Scientist: Which surface does this minibinder cover on its target, an ArpU-family phage transcriptional regulator from Limosilactobacillus equigenerosi?

The target is MEFLDGQQIDERGTAHNVDLFLTKDLEKALRFSGESRDGISSPQWSFEPSGGGYGNSQERRMGKVVTASNMVKAITDTIRNCDELNSKILFQCYIDEMKDWQVATKLGYTKEHFSRQIKRSALVEFADRYEVYGRFYHVYEDLHVYLA

The starting binder is MPKKVKLEIEMEDEDGKKYRKRIFVENVKDPKISEIVSSVRKDRLSLLPFLKAPTARIQIQSLIKFVGKNAKMRVKIEGEEWEEVKIPKELLQ

The predicted pose of the binder on its target:
């Protein structure tokens, strides 16, 4: 699929990049915000991960916490606003941390079709939608890989 | 006044297929943009200032892993020309 400027994406490379983003960057964001994947699955958000602190070091630490929390929100909102099937796939794979074969079986797909087509499509949709939520929360990154 | 810098990376595999990645480097800590541009032009390892940004490092490593370690790498800083660079050793792990 081309963007409006005529630049084509490489779907396999984009999916690879998004997979790493949702495993490595999400993990960092959860760690630095003091949140957990269980907190995303349960809409109960009454925990504040850091209540104490003083002075300038507290201010700098709270700045990192807010940035990491914003990235979790941007990722979560992106997943929730994907098309229904893709939202379910991404949530099960990256929030519930189910293995690909478990998700494929649960949804009625073969392992090969799931990995080559179904999951790849979900990851590409995530990249397509992430700009809106990433910019809203001031954590945007361009997750696409482009063909030259 | 901090400025947004767009870094483009192009990798060419052994078959000649080319892949591009766009990285926006906002709030580059302490280095002036002009110093970063001059560093990239003169030193193939000058990508190190951009590599300190965690998301930029991960995105570049992702591209290298996807395309292959033997690929050619070129970089373009917004407003400049494409320049071939050696893949930094730190990104090959």
């Amino acid at each position: 699929m081309e963007f409006l400027d005529g630049q084509q994406i490489d779907e396999r490379g984009t999916a690879h990049n998004v997979d790493l983003f949702l495993t490595k960057d999400l993990e960092k964001a959860l760690r630095f915000s003091g949140e957990s994947r269980d907190g995303i699955s349960s809409p109960q958000w009454s925990f504040e991960p850091s209540g104490g602190g003083y002075g300038n070091s507290q201010e700098r630490r709270m700045g990192k916490v807010v940035t990491a929390s914003n990235m979790v929100k941007a990722i979560t909102d992106t997943i929730r606003n994907c098309d229904e099937l893709n939202s379910k796939i991404l949530f099960q794979c990256y929030i519930d941390e189910m293995k690909d074969w478990q998700v494929a079986t649960k949804l009625g797909y073969t392992k090969e079709h799931f990995s080559r087509q179904i999951k790849r499509s979900a990851l590409v949709e995530f990249a397509d939608r992430y700009e809106v939520y990433g910019r809203f929360y001031h954590v945007y990154e361009d997750l696409h890989v482009y063909l030259a | 006044m901090p400025k947004k810098v767009k870094l483009e990376i192009e990798m060419e595999d052994e078959d000649g297929k080319k892949y591009r990645k766009r990285i926006f480097v906002e709030n580059v800590k302490d280095p002036k943009i002009s110093e970063i541009v001059s560093s990239v032009r003169k030193d193939r390892l000058s990508l190190l200032p951009f590599l300190k940004a965690p998301t930029a490092r991960i995105q570049i490593q992702s591209l290298i892993k996807f395309v292959g370690k033997n690929a050619k790498m070129r970089v373009k800083i917004e407003g400049e020309e494409w320049e071939e660079v050696k893949i930094p050793k730190e990104l090959l792990q």

Colleague: It covers a helix near the target's N-terminus and the C-terminal tail. The binder's second strand pairs with the tail through backbone hydrogen bonds to Tyr146 and Ala148, while its second helix lies against the target's Arg12, Gly13, His16 and Asn17. Every structure and binding effect here is computed, not measured.

Scientist: What does Leu63→Gly do in the binder's second helix?

Colleague: It is a large predicted loss. Leu63 rests against the target's Val145, and without it the binder cannot be placed reliably. Glycine probably leaves a hydrophobic gap and loosens the helix.

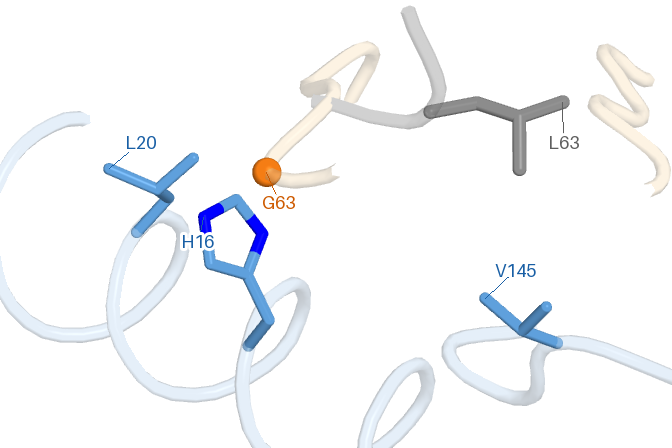
Leu63→Gly overlaid on the earlier pose near target His16, Leu20 and Val145, with the old side chain gray, the new orange and target residues blue. These views use one predicted model apiece and draw its polar contacts as dashes; only those that persist from model to model count as bonds in the text.

Scientist: And Lys17→Glu, on the second strand?

Colleague: That variant comes out far behind in the prediction. Lys17 forms a salt bridge with the target's Asp10, so glutamate would plausibly turn attraction into repulsion. No dependable pose emerges.

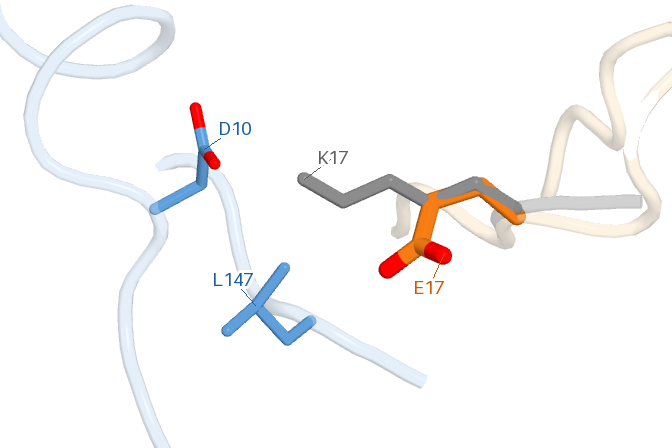
Lys17→Glu overlaid on the earlier pose beside target Asp10 and Leu147.

Scientist: What about Arg20→Trp and Phe24→Gln on that strand, with Phe66→Ala in the second helix?

Colleague: They are far inferior by the score, and the placement becomes uncertain. Arg20 pairs with the backbone of the target's Tyr146, Phe24 touches its Asp142, and Phe66 covers its Arg12, Gly13 and His16. This variant cannot show which edit does the harm.

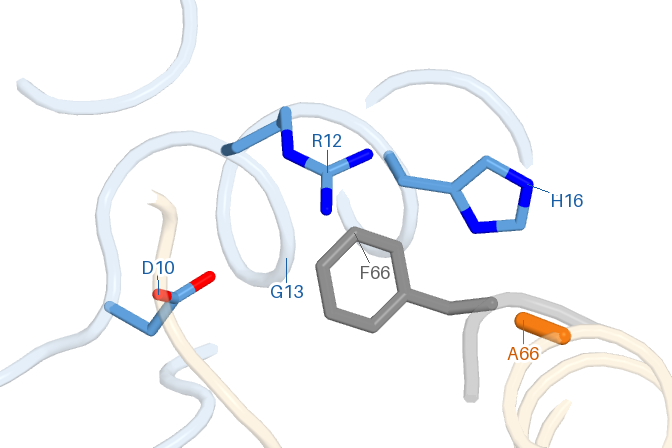
Phe66→Ala overlaid on the earlier pose near target Asp10, Arg12, Gly13 and His16.

Scientist: Suppose the only edit is Phe66→Arg.

Colleague: That is a predicted gain and becomes the baseline, the best design so far. Arginine gives up the ring's contacts with the target's Gly13 and His16, stays against Arg12 despite their like charges, and bridges to Asp10 in place of the binder's Lys17. Elsewhere, binder Arg22 gains a hydrogen bond to target Tyr146, and binder Thr55 gains one to target Asp25. A long, positive side chain seems to suit the spot beside Asp10.

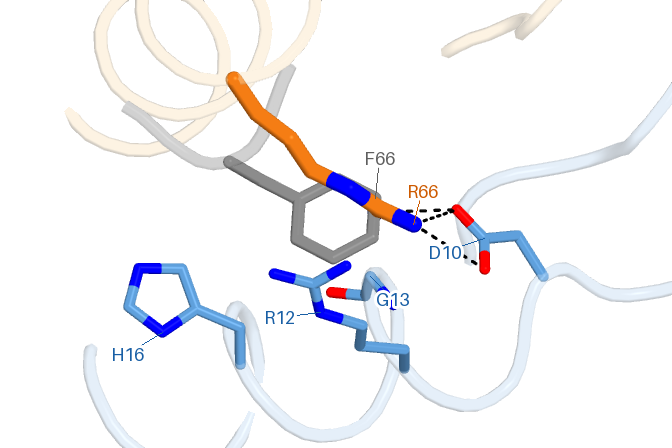
Phe66→Arg with target Asp10, Arg12, Gly13 and His16.

Scientist: From there, how do Phe24→Asp, Leu63→Ile and Arg66→Asp fare?

Colleague: They are predicted to be strongly deleterious, with no trustworthy pose. Phe24's ring, now against the target's Tyr140, disappears, Leu63's light contact with Val145 may change, and an acid replaces the partner of Asp10. Repulsion is a likely contributor, though no edit is isolated.

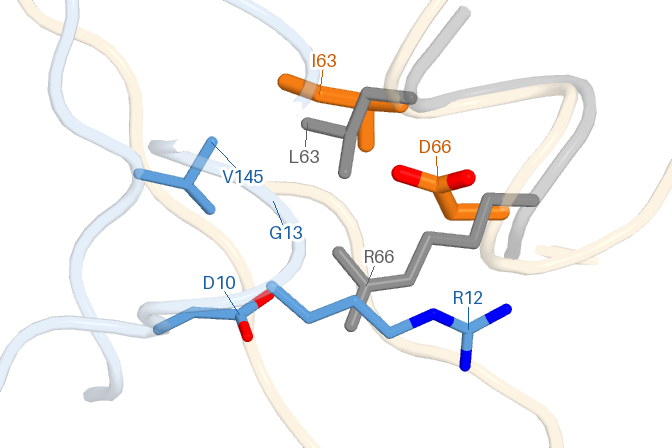
Arg66→Asp and Leu63→Ile overlaid on the earlier pose near target Asp10, Arg12, Gly13 and Val145.

Scientist: And Lys4→Ser on the first strand, with Arg20→Tyr and Arg66→Gln?

Colleague: The prediction puts them far behind and settles on no clear arrangement. Lys4 has no lasting target contact, but Arg20 sits in the strand pairing, and neutral glutamine cannot keep Arg66's salt bridge. Those latter edits are the likelier causes.

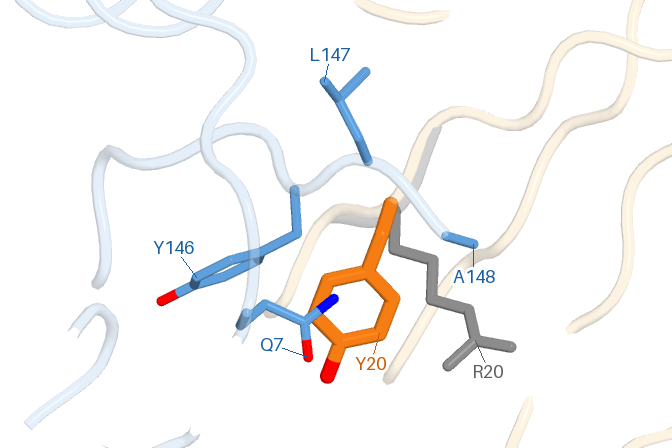
Arg20→Tyr overlaid on the earlier pose beside target Gln7, Tyr146, Leu147 and Ala148.

Scientist: What happens with Lys52→Gly, in the loop before the second helix?

Colleague: It is predicted to be neutral, so the baseline stays. The lysine has no regular partner, and glycine only grazes the target's Glu141. Binder Pro54 gains contact with target Asp25, while binder Gln59 loses a hydrogen bond to the backbone of target Asn17, perhaps an even trade.

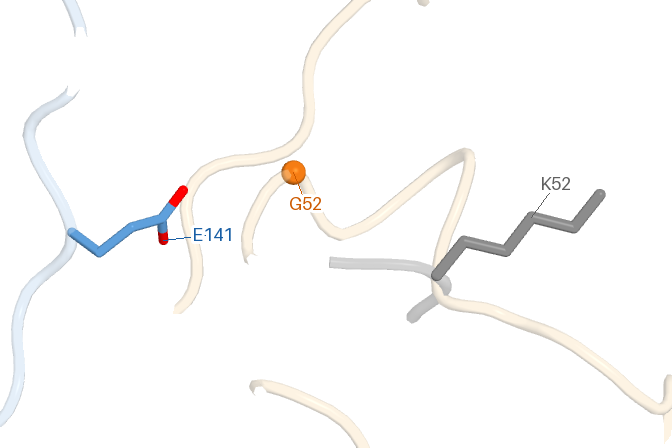
Lys52→Gly near target Glu141, with the old binder overlaid on the new pose.

Scientist: And Pro54→Glu, in the same loop?

Colleague: It comes out about level in the prediction and is not kept. Proline brushes the target's Asp25 and Lys28, whereas glutamate forms a salt bridge with Lys28. Gln59's hydrogen bond is again lost, and an exposed ion pair may add little because water competes for both charges.

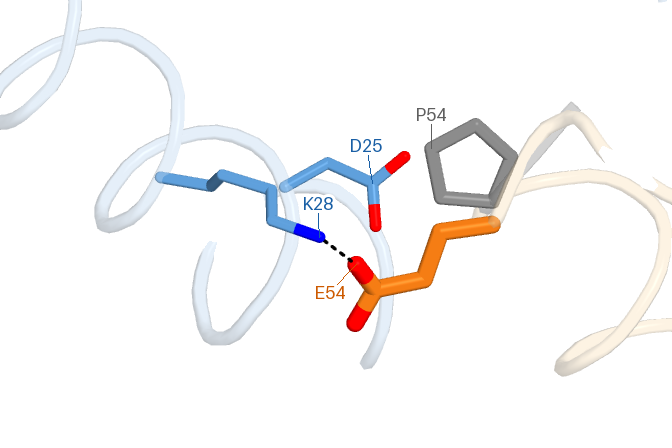
Pro54→Glu with target Asp25 and Lys28.

Scientist: What if Lys52→Gly comes with Lys6→Glu and Val25→Ile, on the first and second strands?

Colleague: That variant is superior by the score, and all three edits carry forward. Neither strand position holds a target contact before or after, and Gly52 just skims Glu141. The new contacts lie elsewhere: binder Lys17 meets target Leu147, binder Glu26 bridges to target Arg135, and binder Ala53 settles on target Phe21. Since Lys52→Gly alone is neutral, the strand edits apparently contribute, perhaps by adjusting the fold.

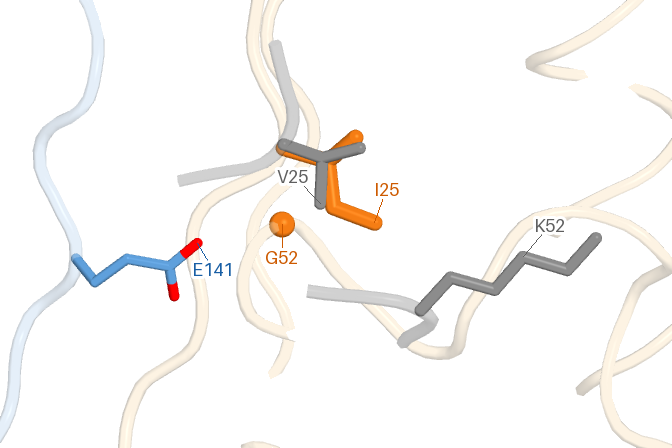
Lys52→Gly and Val25→Ile with target Glu141, the old binder overlaid on the new pose.

Scientist: How about Glu26→Asp at the end of the second strand, with the loop edits Asn27→Asp and Leu48→Ser?

Colleague: They come out ahead in the prediction and join the baseline. The shorter Asp26 loses the bridge to the target's Arg135, and the other positions have no steady target contact in either form. Binder Lys29 does gain contact with target Val139, but the contacts don't really explain the improvement or single out an edit.

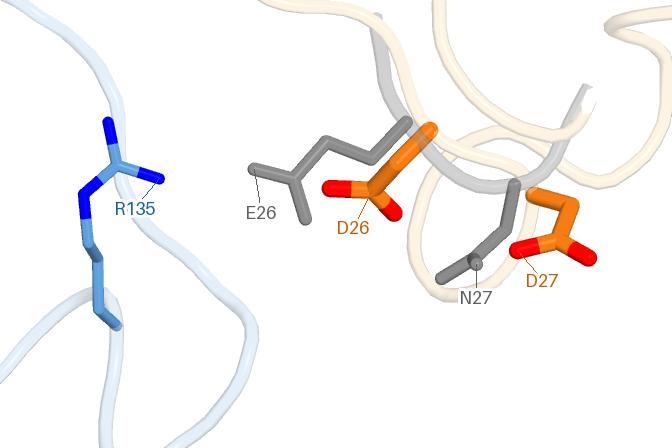
Glu26→Asp and Asn27→Asp with target Arg135.

Scientist: What does Ala53→Lys do in the loop before the second helix?

Colleague: It is a predicted loss. Alanine fits against the target's Phe21 and Glu141, and its backbone hydrogen-bonds to Glu141. Lysine keeps only a faint touch on Glu141, and binder Pro54 loses contact with target Lys28. The site seems too tight for a long side chain, even one of complementary charge.

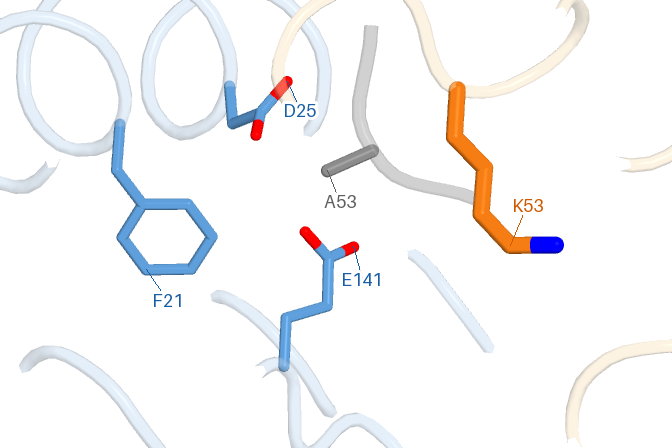
Ala53→Lys with target Phe21, Asp25 and Glu141.

Scientist: And Phe24→Leu and Ala53→Gly, with Gln59→Lys in the second helix?

Colleague: The variant is much inferior by the score. Lys59 keeps glutamine's contact with the target's Asn17, reaches Leu20, and bridges to Asp25 and Glu141. But binder Leu24 hardly reaches target Tyr140, Gly53 loses alanine's contacts, and the binder's Lys17, Arg22 and Lys29 lose contacts along the tail. The added bridges apparently cannot make up for the poorer fit.

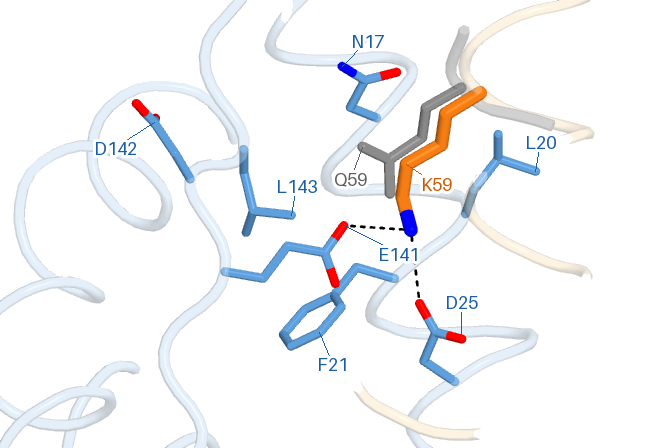
Gln59→Lys with target Asn17, Leu20, Phe21, Asp25, Glu141, Asp142 and Leu143.

Scientist: What about Arg20→Trp by itself?

Colleague: It is predicted to be severely deleterious, leaving the binder's position unresolved. Arg20 pairs with the target's Tyr146 and leans on Ala148. Tryptophan could make the same backbone bonds, so its bulk or the missing charge is the probable cause. That would also fit the variant containing Arg20→Tyr.

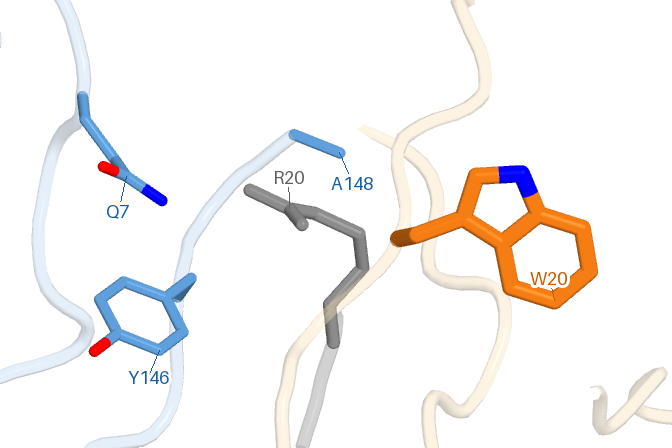
Arg20→Trp overlaid on the earlier pose beside target Gln7, Tyr146 and Ala148.

Scientist: And Lys29→Tyr, in the loop after the second strand?

Colleague: It comes out behind in the prediction. Lysine lies along the target's Val139 and forms a salt bridge with Glu141. Tyrosine does neither and merely brushes the target's Thr67 and His138, which suggests that the site suits a flexible, positive side chain.

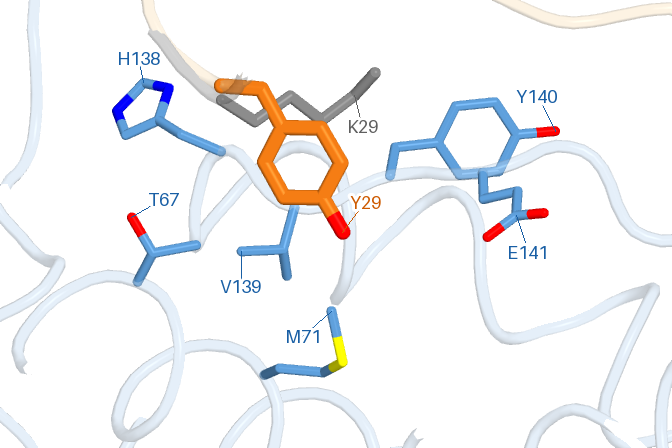
Lys29→Tyr with target Thr67, Met71, His138, Val139, Tyr140 and Glu141.

Scientist: How do Val28→Ile in that loop, Pro54→Arg and Gln59→Glu fare together?

Colleague: They give a large predicted loss and no reliable complex. Val28 touches the target's His138, Pro54 its Asp25 and Lys28, and Gln59 its Asn17. Arg54 could repel target Lys28, and Glu59 would sit near target Asp25 and Glu141, but the effects cannot be separated.

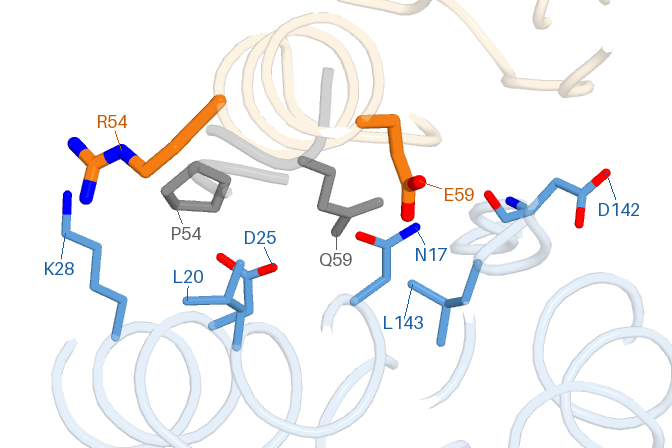
Gln59→Glu and Pro54→Arg overlaid on the earlier pose near target Asn17, Leu20, Asp25, Lys28, Asp142 and Leu143.

Scientist: What about Lys29→Asp, Ala53→Arg and Arg66→Tyr?

Colleague: They are predicted to be highly deleterious, and the pose is uncertain. The edits remove the partners that bridge to the target's Glu141 and Asp10, and put a long side chain in Ala53's snug site. Any of them could contribute.

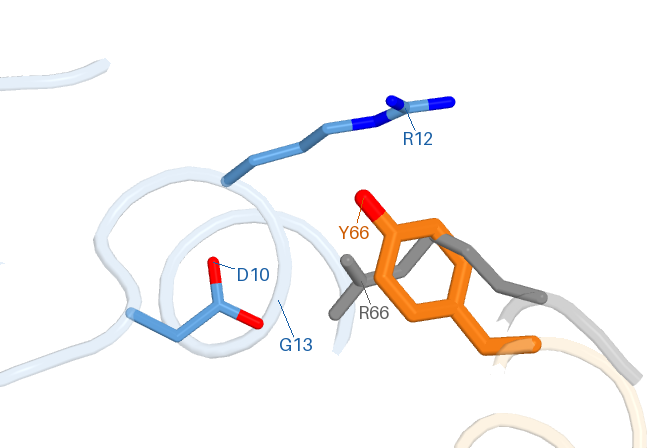
Arg66→Tyr overlaid on the earlier pose near target Asp10, Arg12 and Gly13.

Scientist: And Arg22→Ser on the second strand, with Phe24→Leu and Ala53→Val?

Colleague: That variant falls far behind in the prediction. Arg22 bridges to the target's Asp142 and both touches and hydrogen-bonds to Tyr146, whereas serine scarcely reaches Asp142. Binder Leu24 only grazes target Tyr140 and Glu141, and Val53 loses target Phe21. The binder shifts, probably because several supports weaken together.

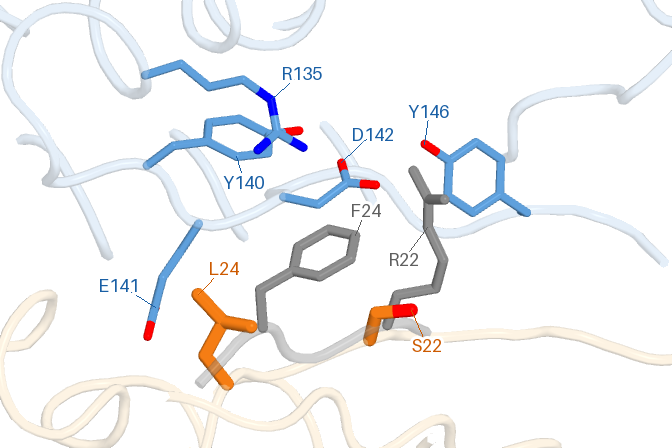
Phe24→Leu and Arg22→Ser with target Arg135, Tyr140, Glu141, Asp142 and Tyr146.

Scientist: What does Lys17→Tyr do?

Colleague: It is a large predicted loss, with no convincing placement. Lys17 now rests on the target's Leu147 and no longer bridges to Asp10. Since glutamate also fares badly here, a slender, positive side chain may matter even without that bridge.

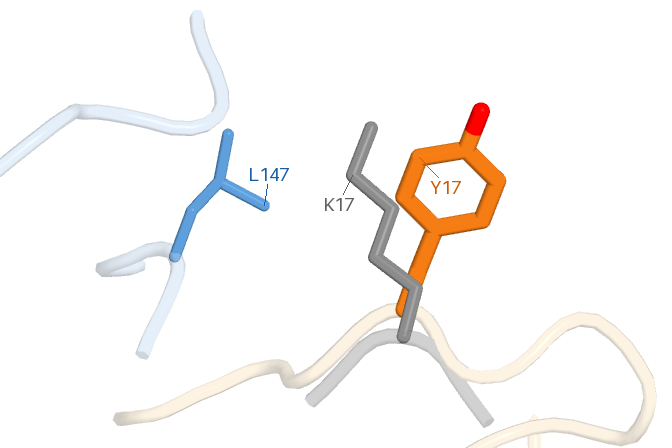
Lys17→Tyr overlaid on the earlier pose beside target Leu147.

Scientist: Which design is best overall?

Colleague: The one carrying Lys6→Glu, Val25→Ile, Glu26→Asp, Asn27→Asp, Leu48→Ser, Lys52→Gly and Phe66→Arg. It is far superior to the start by the score, and its interface is predicted with confidence.

Its sequence is MPKKVELEIEMEDEDGKKYRKRIFIDDVKDPKISEIVSSVRKDRLSLSPFLGAPTARIQIQSLIKRVGKNAKMRVKIEGEEWEEVKIPKELLQ

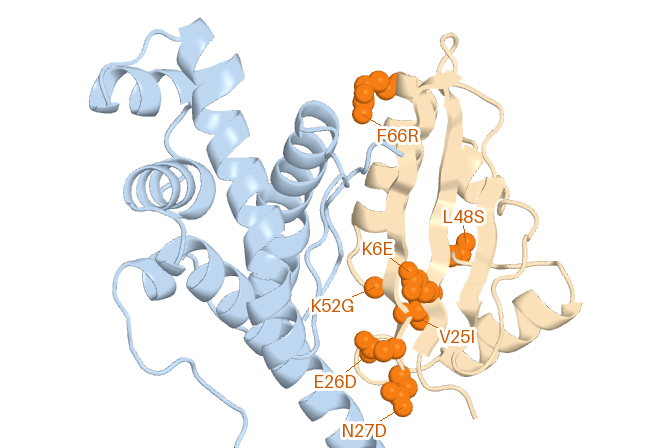
The final complex, with the target pale blue, the binder pale orange and side chains that differ from the start as orange spheres.

Scientist: So what does this target want from a binder?

Colleague: The predictions favor a strand paired with the target's tail, with Lys17 and Arg20 retained, and positive side chains facing the target's acids: Arg66 at Asp10, Lys29 at Glu141 and Arg22 at Asp142. They also favor Leu63 against target Val145, a small Ala53 against target Phe21, and Phe24 against target Tyr140, although the evidence for Arg22 and Phe24 comes only from combined edits. Binder Thr55 and Ser62 supply hydrogen bonds to target Asp25 and His16, but no variant tests them.

They disfavor aromatic rings at binder positions 17, 20 and 29, an acid at 17, glycine at 63 and a long side chain at 53. An extra salt bridge does not guarantee a predicted gain, while edits with little direct target contact can bring one.